Side-chain edits in a minibinder designed against MraZ

The target is the transcriptional regulator MraZ.

Target sequence: MNRFLSNATNRIDAKGRVSVPAAFRSVLTERNIQELYCFQDFVFPAISVGGLDLLDRFERQIAADDPFSPAANQMSLLIHGGGVFVRLDAEGRLMVTDFIRDFTGITNEVTFVGRADHFQLWQPEAFQALQAQAREERKLAGRRSE

Starting binder sequence: SNEEEMEAILAFYFIRQSAMKALRDALNDPELGLSKEERAELKAGVYRFLAELPRAQERVMRELRERRQ

Computed backbone of the complex, before any changes:
Amino acid sequence: MNRFLSNATNRIDAKGRVSVPAAFRSVLTERNIQELYCFQDFVFPAISVGGLDLLDRFERQIAADDPFSPAANQMSLLIHGGGVFVRLDAEGRLMVTDFIRDFTGITNEVTFVGRADHFQLWQPEAFQALQAQAREERKLAGRRSE
Amino acid sequence: SNEEEMEAILAFYFIRQSAMKALRDALNDPELGLSKEERAELKAGVYRFLAELPRAQERVMRELRERRQ
């Protein structure tokens, strides 16, 4: 399987590290992703993690009209200047730094969420709120379409 | 325009960042003396707010793209 699917929640250890789910590590190997780039997501209160090809969509938007406009410069600073590379240790763990904690609100557990070609790091209660919102919207849509 | 779309993306980004900063500041402020229940309520409210933003952002982005035609 070469897509990041499903979700899993893992506890942060005493050294501030968290295990990446084995299924996600297998996807990284199959996709031959050797460098992981983390950046603060523009839609969700989550850290997006993956290979550098994830940046292609943002770079296309930045370059579409005026790549040096104030908005384009700000987006580039946040993505290209603001992201960080991460490494998994020999046991498949990553460090949960203040870069991750401050943006997400993560304290003691991380929910890993698959997004097909990348994955995300979430505060578990924030992800649960997203899931609850999605369930409520499905209920309302089903009532209108019947 | 494309610049309007990027400005909207940035506006939602900073709304989320501001909400998370406000939550973090409130939870860590010893002067507020929030109870365990009050902390849980505040987190739940902020996370619910954040969960609603992606759809609002999608609607704004769709409107802006339609105006480009």

All structures here, and all judgments of whether an edit strengthens, weakens or preserves binding, are computed rather than measured.

The first design makes the edit Arg16→Tyr in the binder's first helix and is predicted to bind far more weakly than the starting design, which remains the current lead. Arg16 hydrogen-bonds to the backbone of target Phe42 and Val43. Tyrosine instead lies against target Pro45 and Phe103, bonding to the latter's backbone, while binder Leu50 and Gln57 lose their contacts. The ring probably cannot replace arginine's long reach and multiple hydrogen-bond donors.

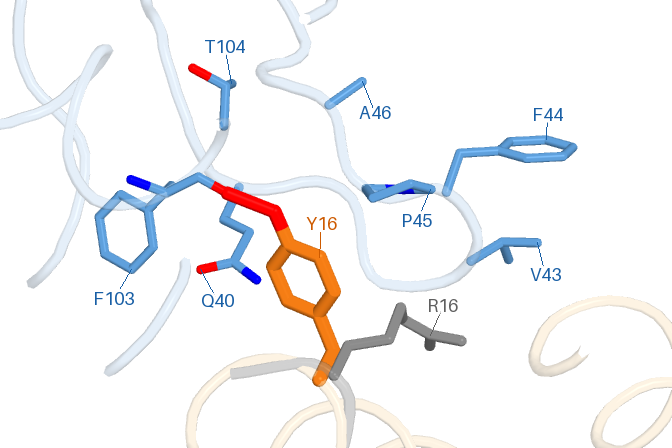
Arg16→Tyr near target Val43, Phe44, Pro45 and Phe103, with the old side chain gray, the new one orange and target residues blue. These views use one predicted model apiece and draw its polar contacts as dashes; the description keeps to bonds found in a majority of the models.

Tyr47→Arg, in the second helix, is also predicted to be very harmful. The tyrosine rests against target Gln123, Glu125 and Ala126, whereas the variant cannot be placed reliably on the target. Despite the nearby glutamate, this patch appears to suit a flat ring better than a flexible, charged chain.

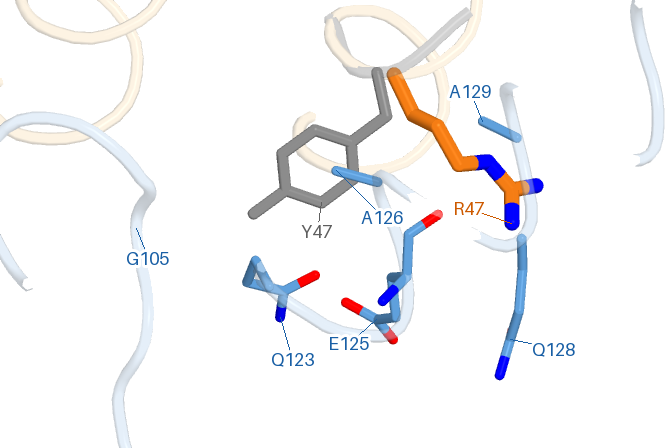
Tyr47→Arg, overlaid on the earlier design's pose, near target Gln123, Glu125 and Ala126.

With Leu50→Val, the binder is predicted to bind worse. Both side chains touch target Pro45, but binder Arg16 and Met20 now also contact that proline, and binder Gln57 loses its hydrogen bond to the target backbone. The shorter valine may let the surrounding interface settle less favorably.

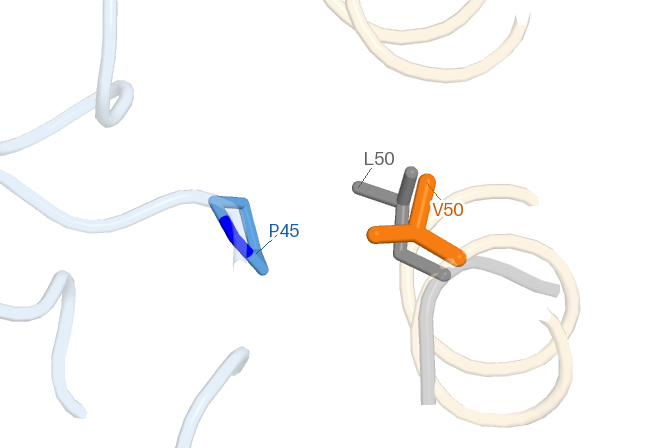
Leu50→Val beside target Pro45.

Pairing Arg16→Trp with Arg55→Asn puts the design far behind in the prediction. No dependable complex emerges. The edits remove both Arg16's backbone hydrogen bonds and Arg55's salt bridge to target Glu137. The result resembles that of tyrosine at position 16, but the two edits cannot be separated here.

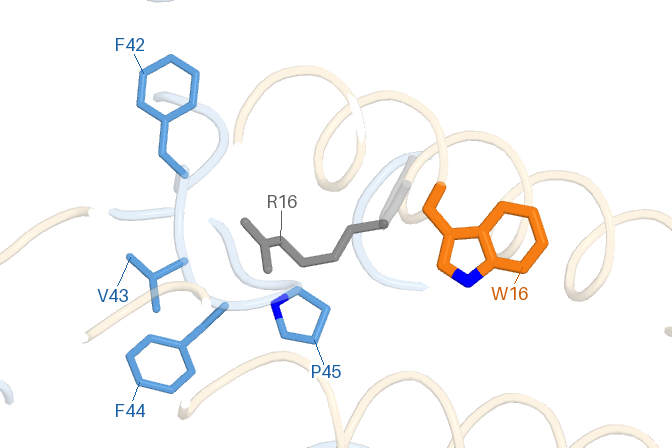
Arg16→Trp, overlaid on the earlier design's pose, near target Phe42, Val43, Phe44 and Pro45.

The combination of Met20→Thr and Arg55→His is predicted to bind more weakly. Threonine keeps methionine's contact with target Thr104 and adds Phe103, while histidine still touches target Glu137 without forming a salt bridge. New contacts elsewhere, including a hydrogen bond from binder Gln17 to target Gln40, do not compensate. Either edit could be responsible.

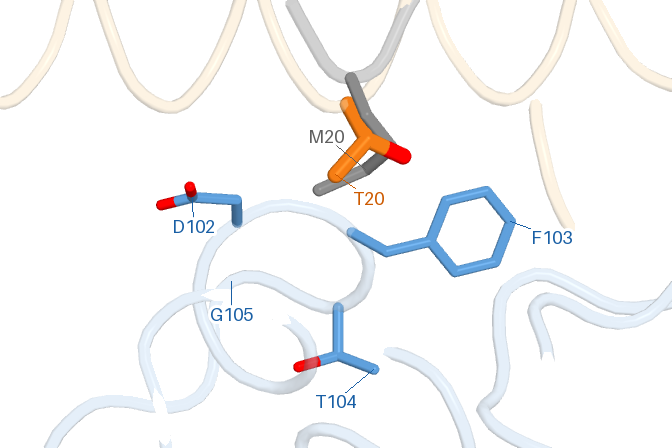
Met20→Thr near target Asp102, Phe103 and Thr104.

Tyr47→Phe is predicted to bind more tightly, and this design becomes the current lead. Phenylalanine meets the same target residues as tyrosine: Gln123, Glu125 and Ala126. The contacts alone do not explain the gain, although the tyrosine hydroxyl had no evident hydrogen-bond partner, and removing it may spare the cost of shielding a polar group from water.

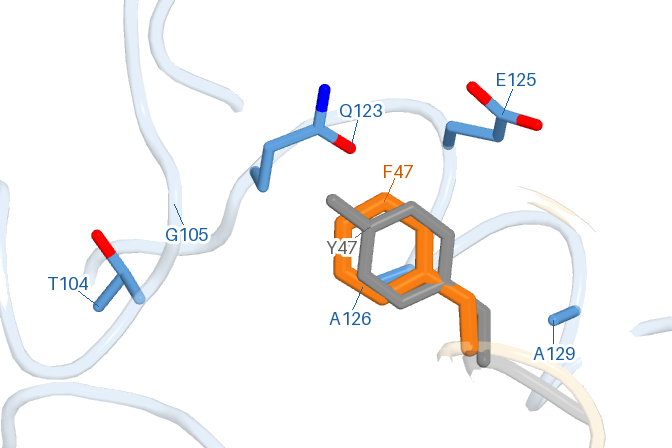
Tyr47→Phe near target Gln123, Glu125, Ala126 and Ala129.

Asn2→Phe, at the start of the first helix, comes out behind the current lead in the prediction. Asparagine hydrogen-bonds to the backbone of target Gln61 and touches Asp65. Phenylalanine lies against target Ala64 and Asp65 but cannot make that bond. A large hydrophobic ring may be poorly suited to this position beside an acidic residue.

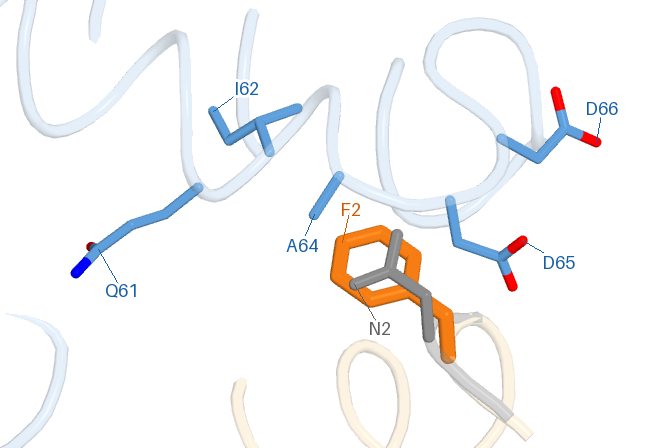
Asn2→Phe near target Gln61, Ala64 and Asp65.

The design carrying Gln57→Leu is predicted to bind much worse. The glutamine, in the second helix, hydrogen-bonds to the backbone of target Phe42, whereas leucine only grazes Val43. Binder Arg16 gains contacts along the same target loop, and binder Tyr13 loses its packing against target Gln40. Leucine is close to glutamine in size, so the missing amide is the likely cause.

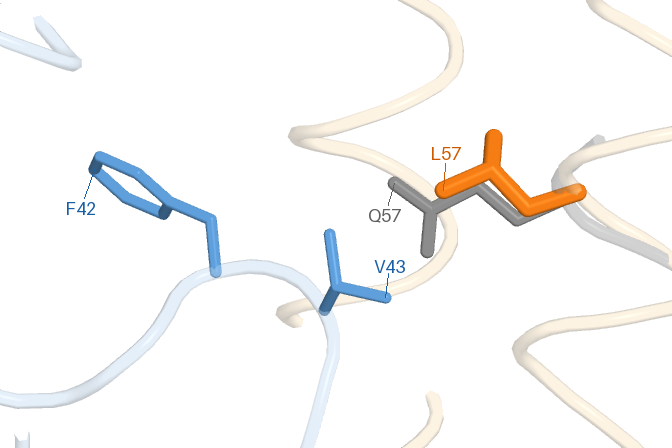
Gln57→Leu beside target Phe42 and Val43.

Together, Tyr13→His and Lys43→Arg are predicted to be helpful, and both join Phe47 in the current lead. Histidine keeps tyrosine's hydrogen bond to target Gln40 and its packing with Phe42 and Phe103, but no longer reaches Leu78. Arginine forms a salt bridge with target Glu125, which the lysine scarcely touched in the preceding lead. Binder Gln17 also gains a hydrogen bond to target Gln40 and a contact with Phe103, while binder Phe14 leaves target Gln74. The smaller ring may make room for Gln17, and the salt bridge may add stability, but neither edit is tested alone.

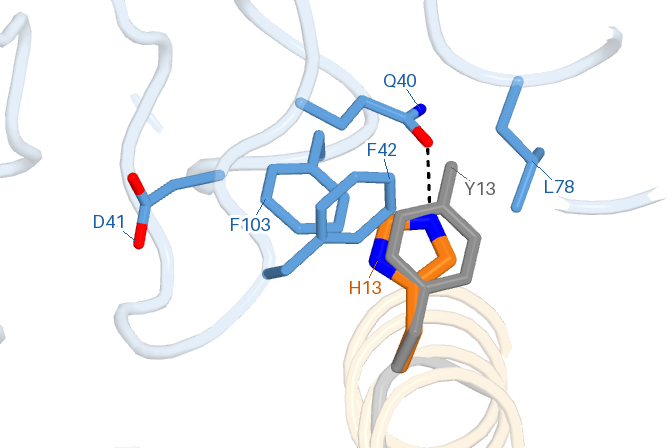
Tyr13→His near target Gln40, Phe42, Leu78 and Phe103.

Arg24→Leu combined with Phe47→Val is predicted to bind far more weakly. The model finds no convincing placement for this binder. Leucine cannot reproduce Arg24's salt bridge and backbone hydrogen bond with target Asp102, and valine offers much less surface than the ring at position 47. Either loss, or both, could account for the result.

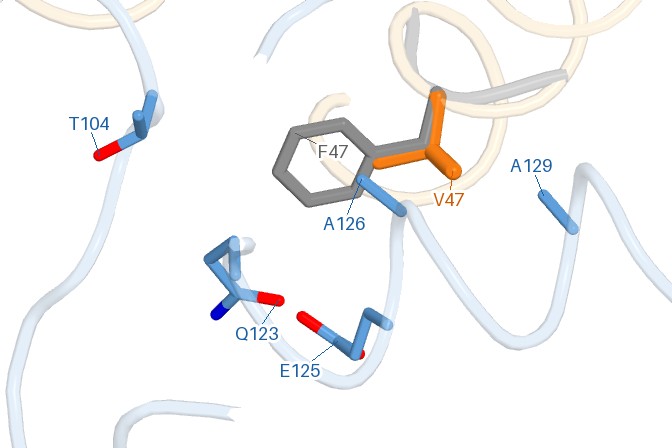
Phe47→Val, overlaid on the earlier design's pose, near target Gln123, Glu125 and Ala126.

Met6→Tyr leaves predicted binding about the same and is not carried forward. Tyrosine retains methionine's contacts with target Ala71, Ala72 and Met75 and adds a hydrogen bond to Asp65. Binder Glu3 gains hydrogen bonds to target Ser69 and Ala71, and binder Asn2 trades its bond to target Gln61 for one to Asp65. These extra polar contacts bring no clear benefit, perhaps because water competes for them.

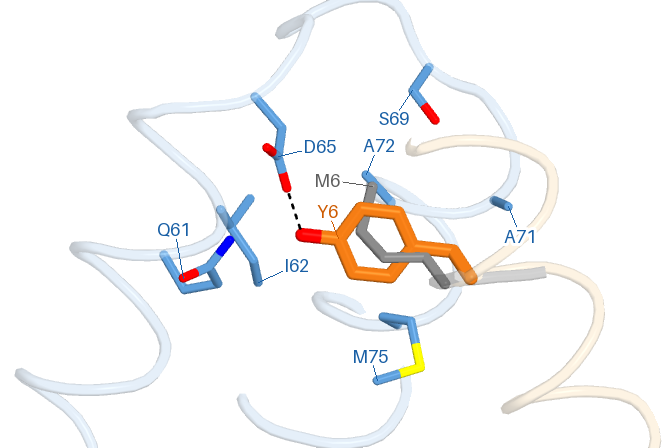
Met6→Tyr near target Asp65, Ala71, Ala72 and Met75.

At the same position, Met6→Val is predicted to be harmless, and the current lead stands. Valine still touches target Ala71 and Met75 but not Ala72, so this patch seems to accept uncharged side chains of quite different sizes. Binder Asn2 again loses its bond to target Gln61 without penalty, suggesting that this loss alone does not explain the Asn2→Phe result.

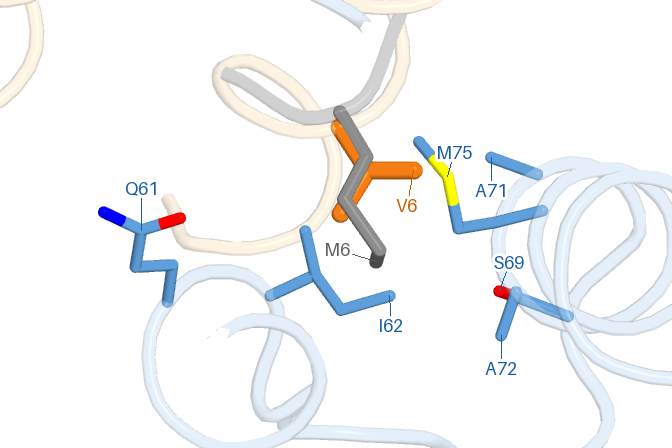
Met6→Val near target Ala71, Ala72 and Met75.

Glu52→Asp with Arg55→Val comes out level in the prediction, and neither edit is kept. Both acidic side chains at position 52 only brush target Gln133. Valine maintains contact with target Glu137 but gives up the salt bridge. That bridge therefore seems dispensable, which casts some suspicion on Met20→Thr in the earlier pair with Arg55→His.

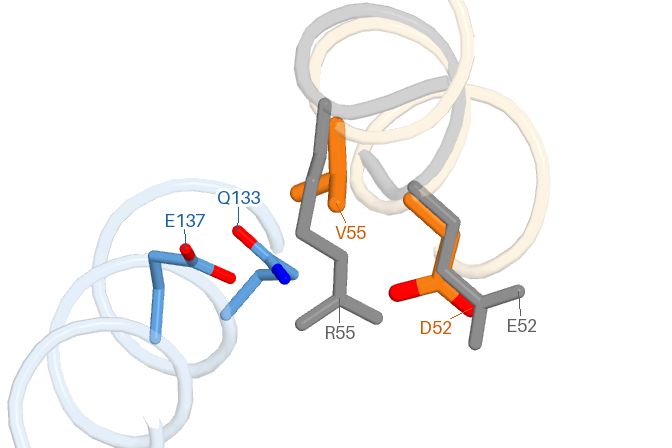
Arg55→Val and Glu52→Asp near target Gln133 and Glu137.

Introducing Glu3→Ser and Met6→Arg is predicted to be very harmful. The modelled complex is too uncertain for its contacts to be read. In the current lead, Glu3 has only glancing contacts, while Met6 sits against the nonpolar target residues Ala71, Ala72 and Met75. Placing a charge on that patch is the more plausible cause, although the edits are not separated.

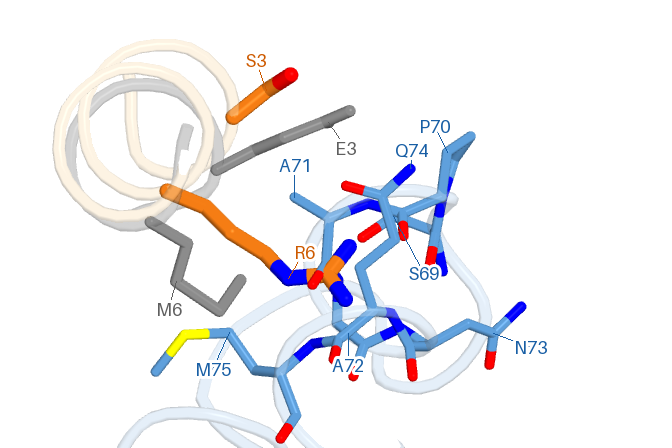
Met6→Arg and Glu3→Ser, overlaid on the earlier design's pose, near target Ser69, Ala71, Ala72 and Met75.

The pair Glu3→Tyr and Leu10→Ile is predicted to bind about as well as the current lead and is not adopted. Like the glutamate, tyrosine stays at the fringe, skimming target Ser69 and Ala71. Isoleucine preserves leucine's contacts with target Ala71, Gln74 and Met75, as might be expected of an equally large hydrophobic side chain.

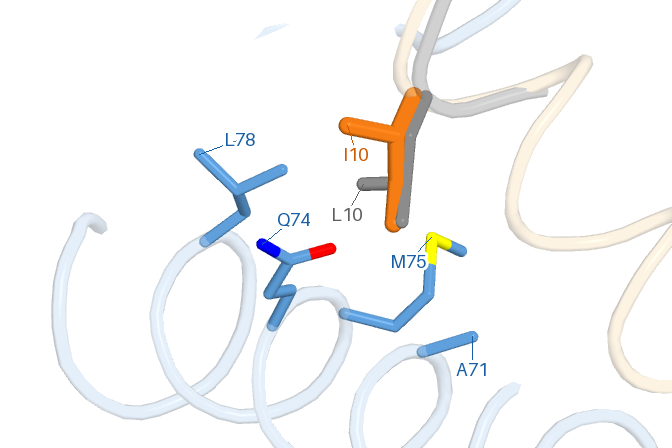
Leu10→Ile near target Ala71, Gln74, Met75 and Leu78.

Ala56→Glu is predicted to be neutral, leaving the current lead in place. Neither side chain makes lasting contact with the target, so the added charge probably sits in solvent.

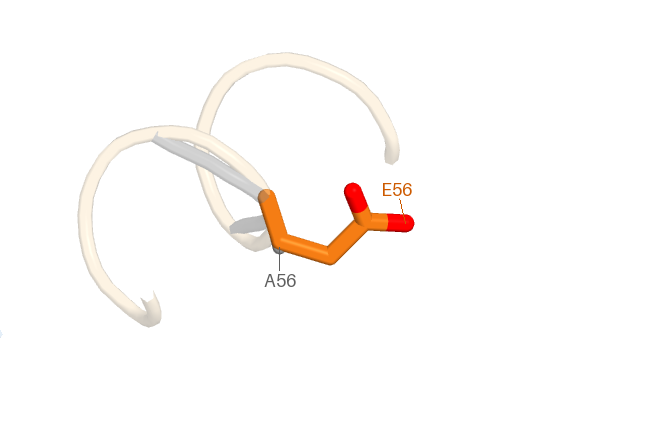
Ala56→Glu, with no target residue close enough to be drawn.

With Phe47→Ser, the binder is predicted to bind much more weakly. The ring's packing against target Gln123, Glu125 and Ala126 gives way to faint contacts with Gln123, Ala126 and Ala129. Binder Arg43 also loses its salt bridge to target Glu125, and binder Asn2 its bond to target Gln61. Serine appears too small to cover the patch, and this single edit supports the need for a ring here.

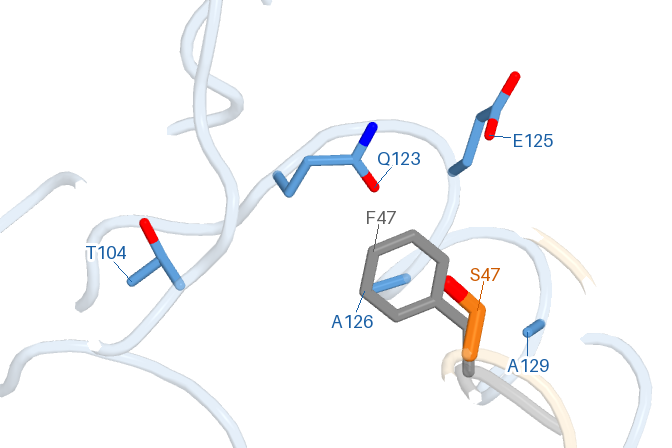
Phe47→Ser near target Gln123, Glu125, Ala126 and Ala129.

The best design overall carries Tyr13→His, Lys43→Arg and Tyr47→Phe. Its interface is modelled with confidence, and it is predicted to bind far better than the starting design.

Final binder sequence: SNEEEMEAILAFHFIRQSAMKALRDALNDPELGLSKEERAELRAGVFRFLAELPRAQERVMRELRERRQ

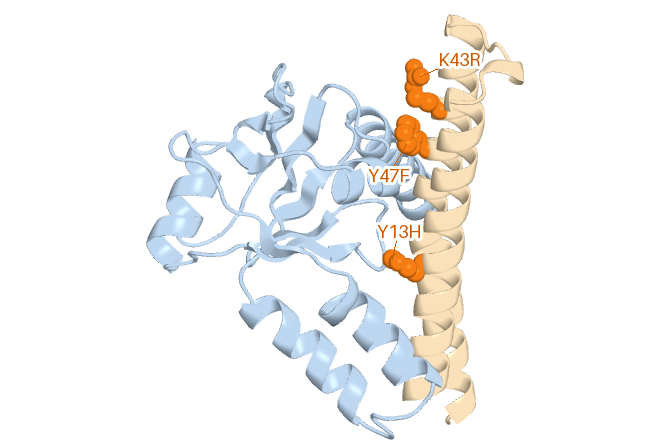
The final complex, with the target pale blue, the binder pale orange and the side chains that differ from the start as orange spheres.

Against MraZ, the predictions favor an aromatic ring at binder position 47, preferably phenylalanine, on target Gln123, Glu125 and Ala126. They also favor arginine at position 16 and glutamine at 57, which hydrogen-bond to the backbone of the target loop around Phe42, with leucine at 50 against target Pro45. Histidine at 13 beside target Gln40 and arginine at 43 opposite target Glu125 are favored as a pair. Asparagine is preferred to phenylalanine at position 2, and Met20 and Arg24 are worth retaining, although the evidence for those two comes only from paired edits.

Binder positions 6 and 10 appear to suit uncharged, largely hydrophobic side chains against target Ala71 and Met75, while positions 3, 52, 55 and 56 tolerate some change. The predictions disfavor small or charged residues at 47, aromatic rings at 16, a shorter side chain at 50, loss of the amide at 57 and, less certainly, a positive charge at 6.